# Mutating a minibinder against a restriction endonuclease

The target is a restriction endonuclease from Pseudomonadota.

Target sequence: MKTSIKNRERAFVAQDGRCYYCKCAMWRGHGRKDFCQRHSLTQKQALALRSTAEHLTARCDGGGDAASNIVAACLRCNGGRHQRKGALNPNAFEGFVERRVALGKWHGFDVRRHKLRPV

Starting binder sequence: SPSAAIMSPSFIAFLYYIHKEIVAEDALEDGADDDEPPKVTLEGFQAFLPEMVEMFGEFNAAYAGDEDDEAQ

Structure prediction before any mutation:
């Protein structure tokens, strides 16, 4: 657990605090209140954007906690990838997420109105 | 169905792992010992799980019918 959290934080910094898949800004640790204020979000909206450790190869499939296997992904994307039948590989999932973000549905609100994504 | 996917044993196990990660991260940020992070409690997970089921249920309902895009 400590190794995955450390490598998630390394990935978070390398990703400029943005989700590997949806590219939205994320928060972690004690940053929720500041994040809500900065982006004009409710607590519920912000929960979807909590940074989590995403294993590109799942732990149960032999994926380890090495930095090369861990990216930072928001709770919405991590959970969304884990729910799918016939799980998409990371590259395919990124495209899937991008299409749904473009429709304004992926997070249950329009992240563009909250300056959560690069223009 | 959206509710059925969330209640699957594999997704419940995923949510437990996420809860465990959150509890460990919060404890470390509060100055807990690196060697002995706080353990997940049943009460904590029982409070966490309904929030997740509601949130992911709403997400799934919003895009039912688009889930099978195998874009490669």
């Amino acid at each position: 657990m400590k190794t995955s959290i450390k490598n998630r934080e390394r990935a978070f910094v390398a990703q400029d605090g943005r989700c590997y898949y949806c590219k939205c800004a994320m928060w972690r640790g004690h940053g929720r209140k500041d994040f809500c204020q900065r982006h004009s979000l409710t607590q519920k909206q912000a929960l979807a954007l909590r940074s989590t450790a995403e294993h590109l190869t799942a732990r149960c499939d032999g994926g380890g906690d090495a930095a090369s296997n861990i990216v930072a992904a928001c709770l919405r994307c991590n959970g969304g990838r884990h729910q799918r039948k016939g799980a998409l590989n990371p590259n395919a999932f990124e495209g899937f997420v991008e299409r749904r973000v473009a429709l304004g549905k992926w997070h249950g609100f329009d992240v563009r109105r909250h300056k959560l994504r690069p223009v | 169905s959206p509710s059925a996917a969330i209640m699957s044993p594999s997704f419940i196990a995923f949510l437990y792992y996420i809860h465990k990660e959150i509890v460990a991260e919060d404890a470390l940020e509060d100055g807990a010992d690196d060697d002995e992070p706080p353990k997940v409690t049943l009460e904590g997970f029982q409070a966490f799980l309904p929030e997740m089921v509601e949130m992911f249920g709403e997400f799934n309902a919003a895009y039912a019918g688009d889930e099978d895009d195998e874009a490669q």

Every structure and binding effect here comes from computation rather than experiment.

## 1. D30P and E58G

How would D30P with E58G change the interaction with the target?

Result: It is predicted to weaken it. Binder position 30 loses its hydrogen bond to target H30, and position 58 loses its salt bridge to target K44. Both sit in helices, which proline and glycine tend to destabilize, so the backbone may matter as well as the contacts.

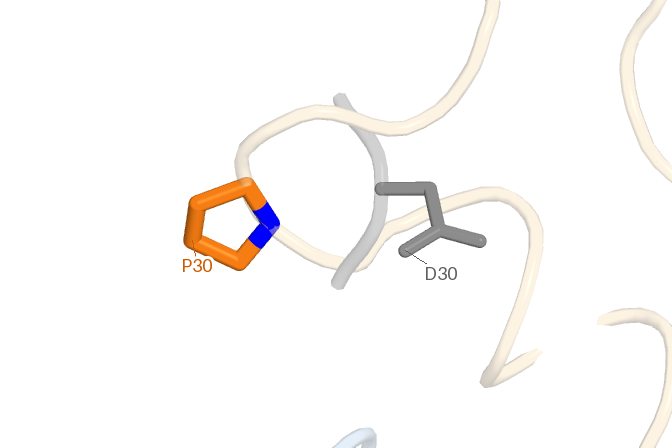
D30P, with no target residue near enough to draw; close-ups show old side chains in gray, new ones in orange and target residues in blue. These views use one predicted model apiece and draw its polar contacts as dashes; some don't hold up in repeat predictions, and the text doesn't count them.

## 2. E25L and E29N

Do E25L and E29N bring about stronger binding than the starting design's?

Result: No, predicted binding weakens sharply. In binder helix 2, E25 pairs with target R8 and R50, salt bridges that leucine cannot make, while E29 rests against target G29 and H30. The mutant docks differently, with L25 on target R76 and N29 on target K105 and W106.

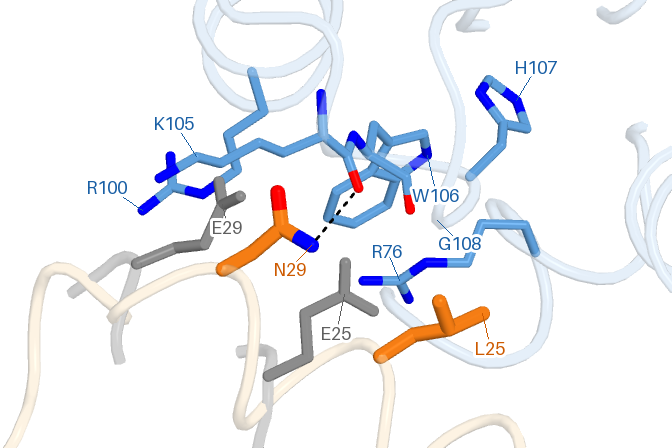
E25L and E29N, with target R76, R100, K105, W106, H107 and G108.

## 3. D69Y

Would you keep the D69Y mutant or drop it?

Result: Keep it; modelled binding improves, and it becomes the working design. In binder helix 4, D69 only grazes target R84 and F96. Tyrosine lies against target F96 and W106 and hydrogen-bonds to R76, suggesting that a ring with a polar tip suits this aromatic patch. Binder A71 and Q72 also gain contacts.

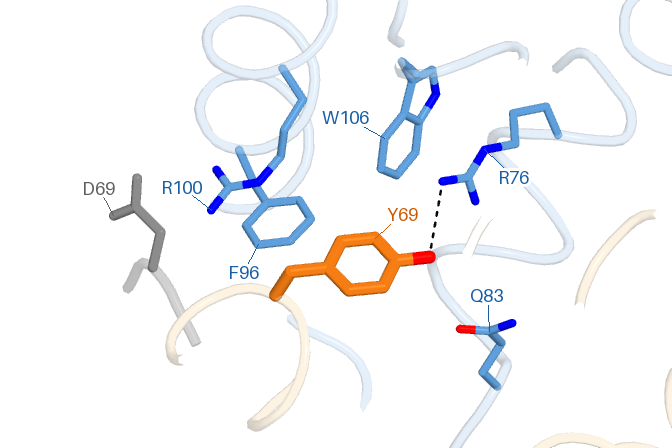
D69Y, with target R76, Q83, F96, R100 and W106.

## 4. F11Y and E58P

Do F11Y and E58P reduce the binder's affinity for the target?

Result: Yes, computed affinity decreases. In binder helix 2, Y11 stays against target H82 and Q83 and adds a hydrogen bond to the G79 backbone. Binder P58 gives up the salt bridge to target K44 and may distort helix 3. The pose shifts, and neither mutation can be blamed alone.

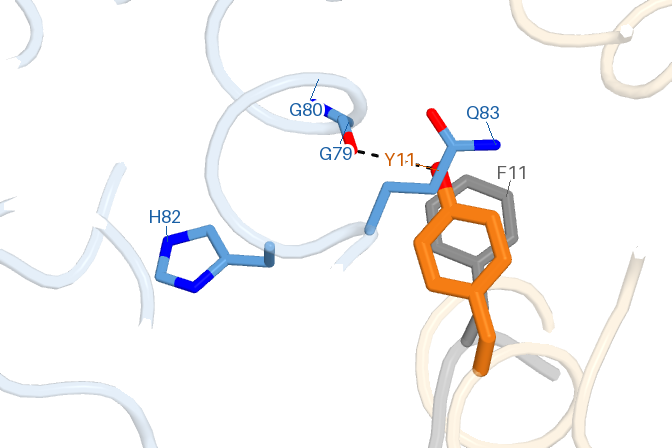
F11Y, with target G79, G80, H82 and Q83.

## 5. F11S and E58G

What is your verdict on F11S with E58G: tighter, looser or the same binding?

Result: Much looser, by prediction. Binder F11 covers target G79, H82 and Q83, whereas serine scarcely reaches Q83. The bridge to target K44 disappears again and the binder shifts. Losing the ring plausibly adds to any cost of glycine in the helix.

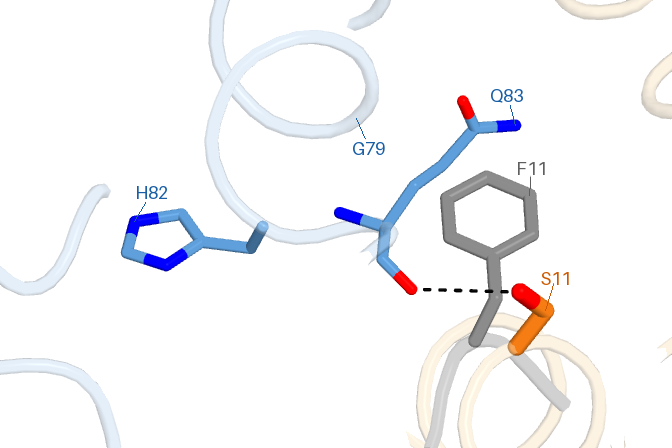
F11S, with target G79, H82 and Q83.

## 6. D26E and D68E

Is the mutant with D26E and D68E worse at binding than the working design?

Result: No, it is predicted to be better, and both mutations join D69Y in the working design. In binder helix 4, E68 retains the salt bridge to target R100, adds one to R99 and leans on F96. Binder E26 trades a bridge to target R50 for contact with H30. Glutamate's extra reach probably helps, though the two effects cannot be separated.

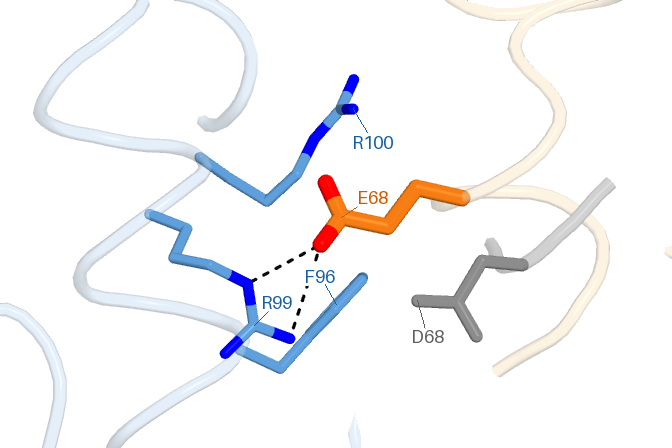
D68E, with target F96, R99 and R100.

## 7. I22L and A62D

How would I22L with A62D change the interaction?

Result: It is expected to weaken it. Binder L22 meets target R50 as isoleucine does, and D62 in helix 3 merely brushes target K105 and G108, where alanine has no lasting contact. Binder Y63 loses its hydrogen bond to target G108, but other contacts form, leaving the cause unclear.

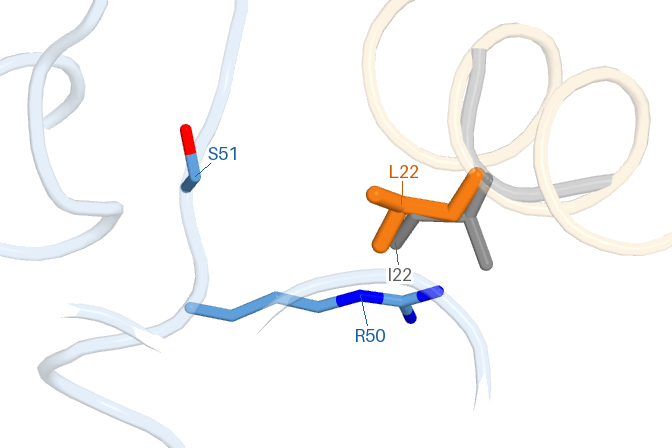
I22L, with target R50 and S51.

## 8. E21F and A64I

Do E21F and A64I bring about stronger binding than the working design's?

Result: No, modelled binding weakens greatly. Binder E21 hydrogen-bonds to the backbone of target A53; phenylalanine cannot, and keeps only the contact with target T52. The pose shifts, and binder F11 and F14 lose some packing. Binder loop position 64 has no stable contact before or after, but could still contribute.

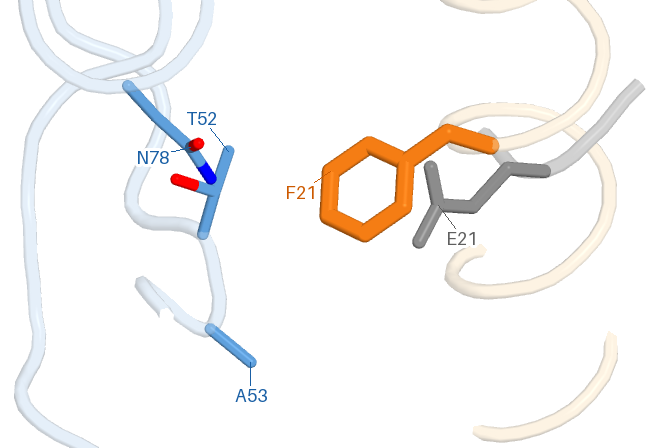
E21F, with target T52, A53 and N78.

## 9. E25L and P37G

Would you keep or drop the mutant carrying E25L and P37G?

Result: Drop it; predicted binding suffers. Binder L25 only skims the target, forfeiting the salt bridges to R8 and R50 and a hydrogen bond to the G29 backbone. A nonpolar side chain seems ill suited to this charged site. Binder loop position 37 makes no lasting contact either way.

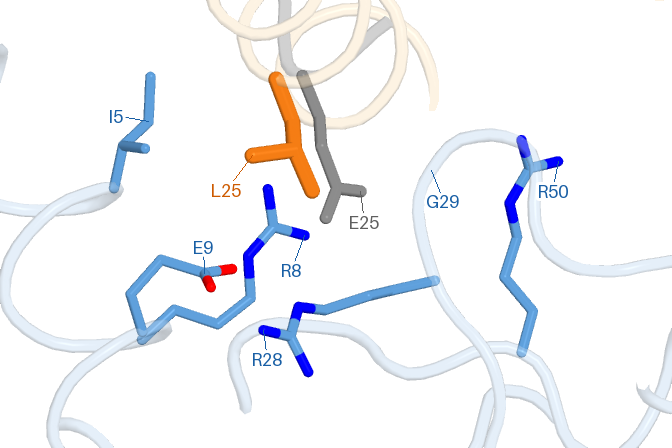
E25L, with target I5, R8, E9, R28, G29 and R50.

## 10. E51L and D66K

Do E51L and D66K reduce the binder's affinity?

Result: Yes, predicted affinity falls. In binder helix 3, L51 still touches target L47 but loses the salt bridge to R32. Binder loop residue K66 loses aspartate's bridge to target R100. Both mutations remove an acidic partner for an arginine, a likely reason for the decline.

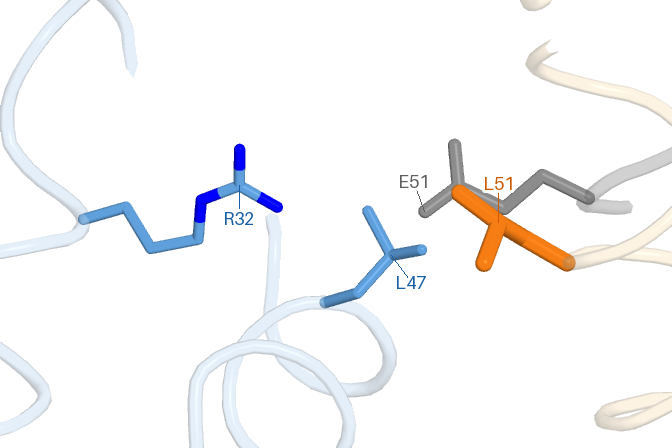
E51L, with target R32 and L47.

## 11. E25A and Y69I

Give a verdict on E25A with Y69I: tighter, looser or the same?

Result: Far looser, as computed. Binder A25 cannot bridge to target R8 and R50, and binder I69 loses tyrosine's hydrogen bond to target R76 and its packing against W106. Weakening two separate patches at once may explain the size of the loss.

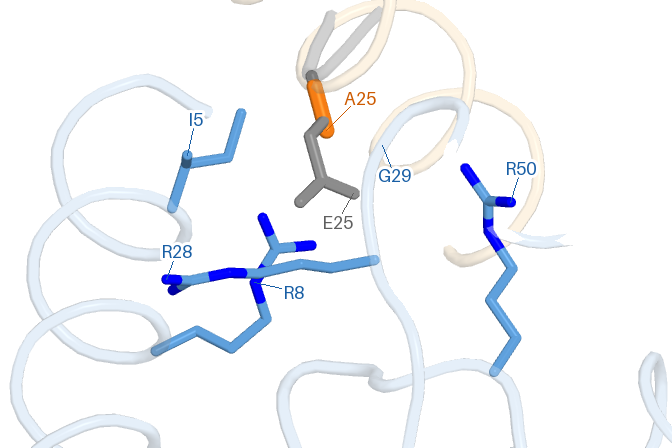
E25A, with target I5, R8, R28, G29 and R50.

## 12. A64I

Is the A64I mutant worse at binding than the working design?

Result: Yes, it is predicted to be worse. Neither side chain at this loop position holds a target contact, yet binder Y69 lets go of target R76 and W106, and binder Y63 rearranges its contacts. The bulkier, branched residue may reshape the loop leading into helix 4.

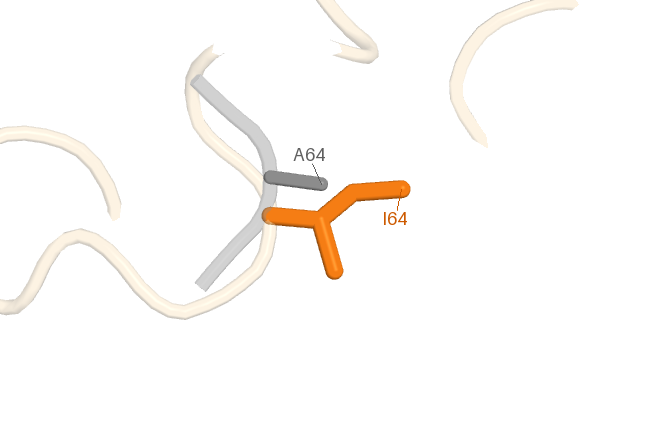
A64I, with no target residue near enough to draw.

## 13. E21Q and F59Y

How would E21Q with F59Y change the interaction?

Result: By prediction it likely wouldn't, so the working design stands. Binder Q21 preserves the hydrogen bond to the backbone of target A53, suggesting that polarity matters more here than charge. In binder helix 3, Y59 sits against target R76 and H107 as phenylalanine does.

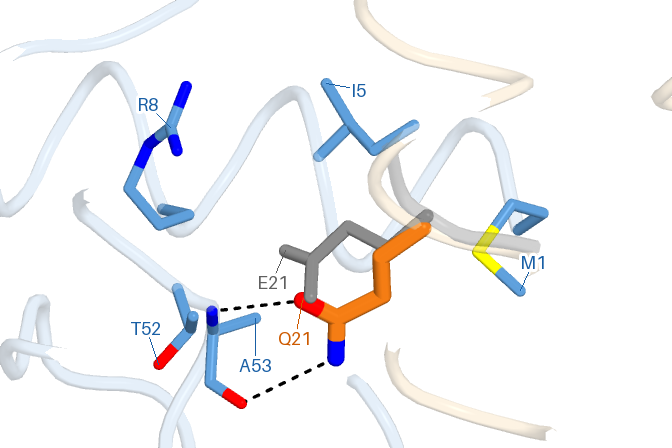
E21Q, with target M1, I5, R8, T52 and A53.

## 14. D30E and E58N

Do D30E and E58N bring about stronger binding?

Result: No; computed binding about matches the working design, which stays. Binder E30 keeps the hydrogen bond to target H30, while binder N58 loses the bridge to target K44. That bridge appears dispensable, although a new one between binder E21 and target R8 may compensate.

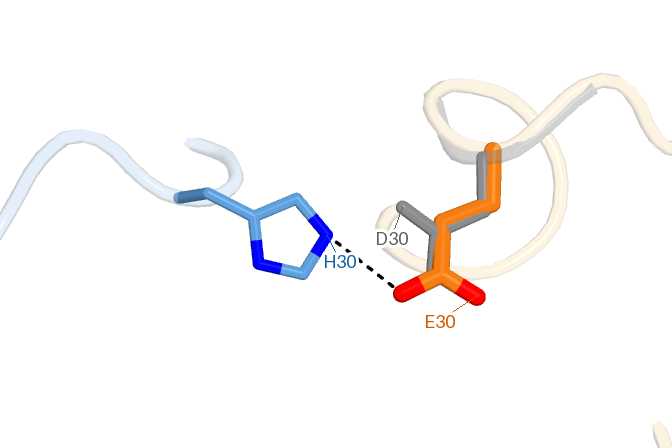
D30E, with target H30.

## 15. F11Y and E25Y

Would you keep or drop the mutant with F11Y and E25Y?

Result: Either way; predicted binding hardly shifts, and the working design is unchanged. Binder Y11 retains the ring contacts and hydrogen-bonds to the backbone of target G79. Binder Y25 loses its salt bridges but lies against target I5, R8, R28 and G29 and hydrogen-bonds to E9 and R28, which may offset the loss.

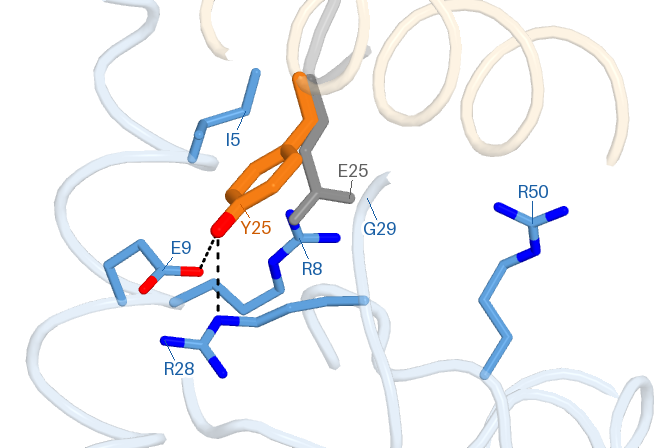
E25Y, with target I5, R8, E9, R28, G29 and R50.

## 16. A24G and Y69E

Do A24G and Y69E reduce the binder's affinity?

Result: Yes, modelled affinity decreases. Binder E69 holds none of tyrosine's contacts with target R76, R100 and W106, so negative charge seems a poor substitute for the ring. Binder position 24 is marginal to the interface before and after, though glycine may loosen helix 2.

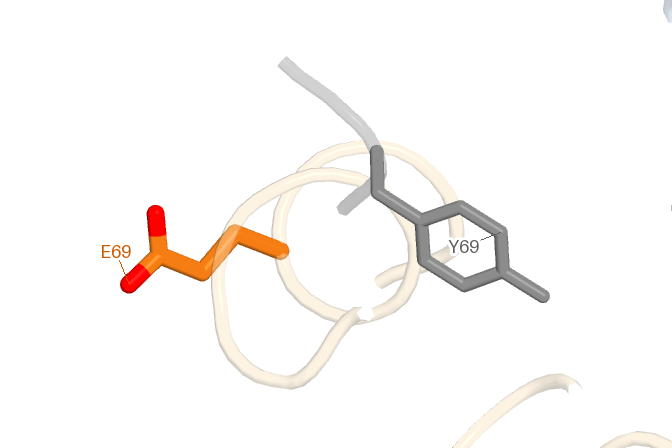
Y69E, with no target residue near enough to draw.

## What this target wants from a binder

The best design carries D26E, D68E and D69Y, and is predicted to bind far better than the start.

Final sequence: SPSAAIMSPSFIAFLYYIHKEIVAEEALEDGADDDEPPKVTLEGFQAFLPEMVEMFGEFNAAYAGDEEYEAQ

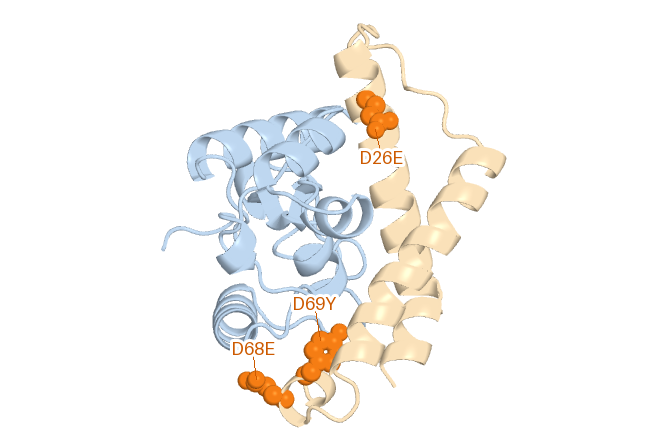
The final complex, with the target pale blue, the binder pale orange and the side chains changed by D26E, D68E and D69Y as orange spheres.

The predictions favor aromatic residues at several binder positions. The clearest case is tyrosine at 69, against target R76 and W106. Phenylalanine or tyrosine appears to serve at 11, against target G79, H82 and Q83, and at 59, against target R76 and H107. Binder M52, M55 and F56 cover the hydrophobic patch around target L75, though no mutant tests them.

They also favor acidic binder residues facing the target's arginines: E51 at R32, D66 at R100, and E68 at R99 and R100, the last introduced alongside binder E26. Binder position 21 seems to need a hydrogen-bonding side chain, glutamate or glutamine, and position 25 a long one with a polar end, glutamate or tyrosine. These preferences are inferred from paired mutations.

The changes to avoid, by the same predictions, are nonpolar replacements at binder positions 21 and 25, loss of the ring at 11 or 69, proline or glycine in the interface helices, and isoleucine at loop position 64, which appears to disturb its neighbors' contacts while making none itself.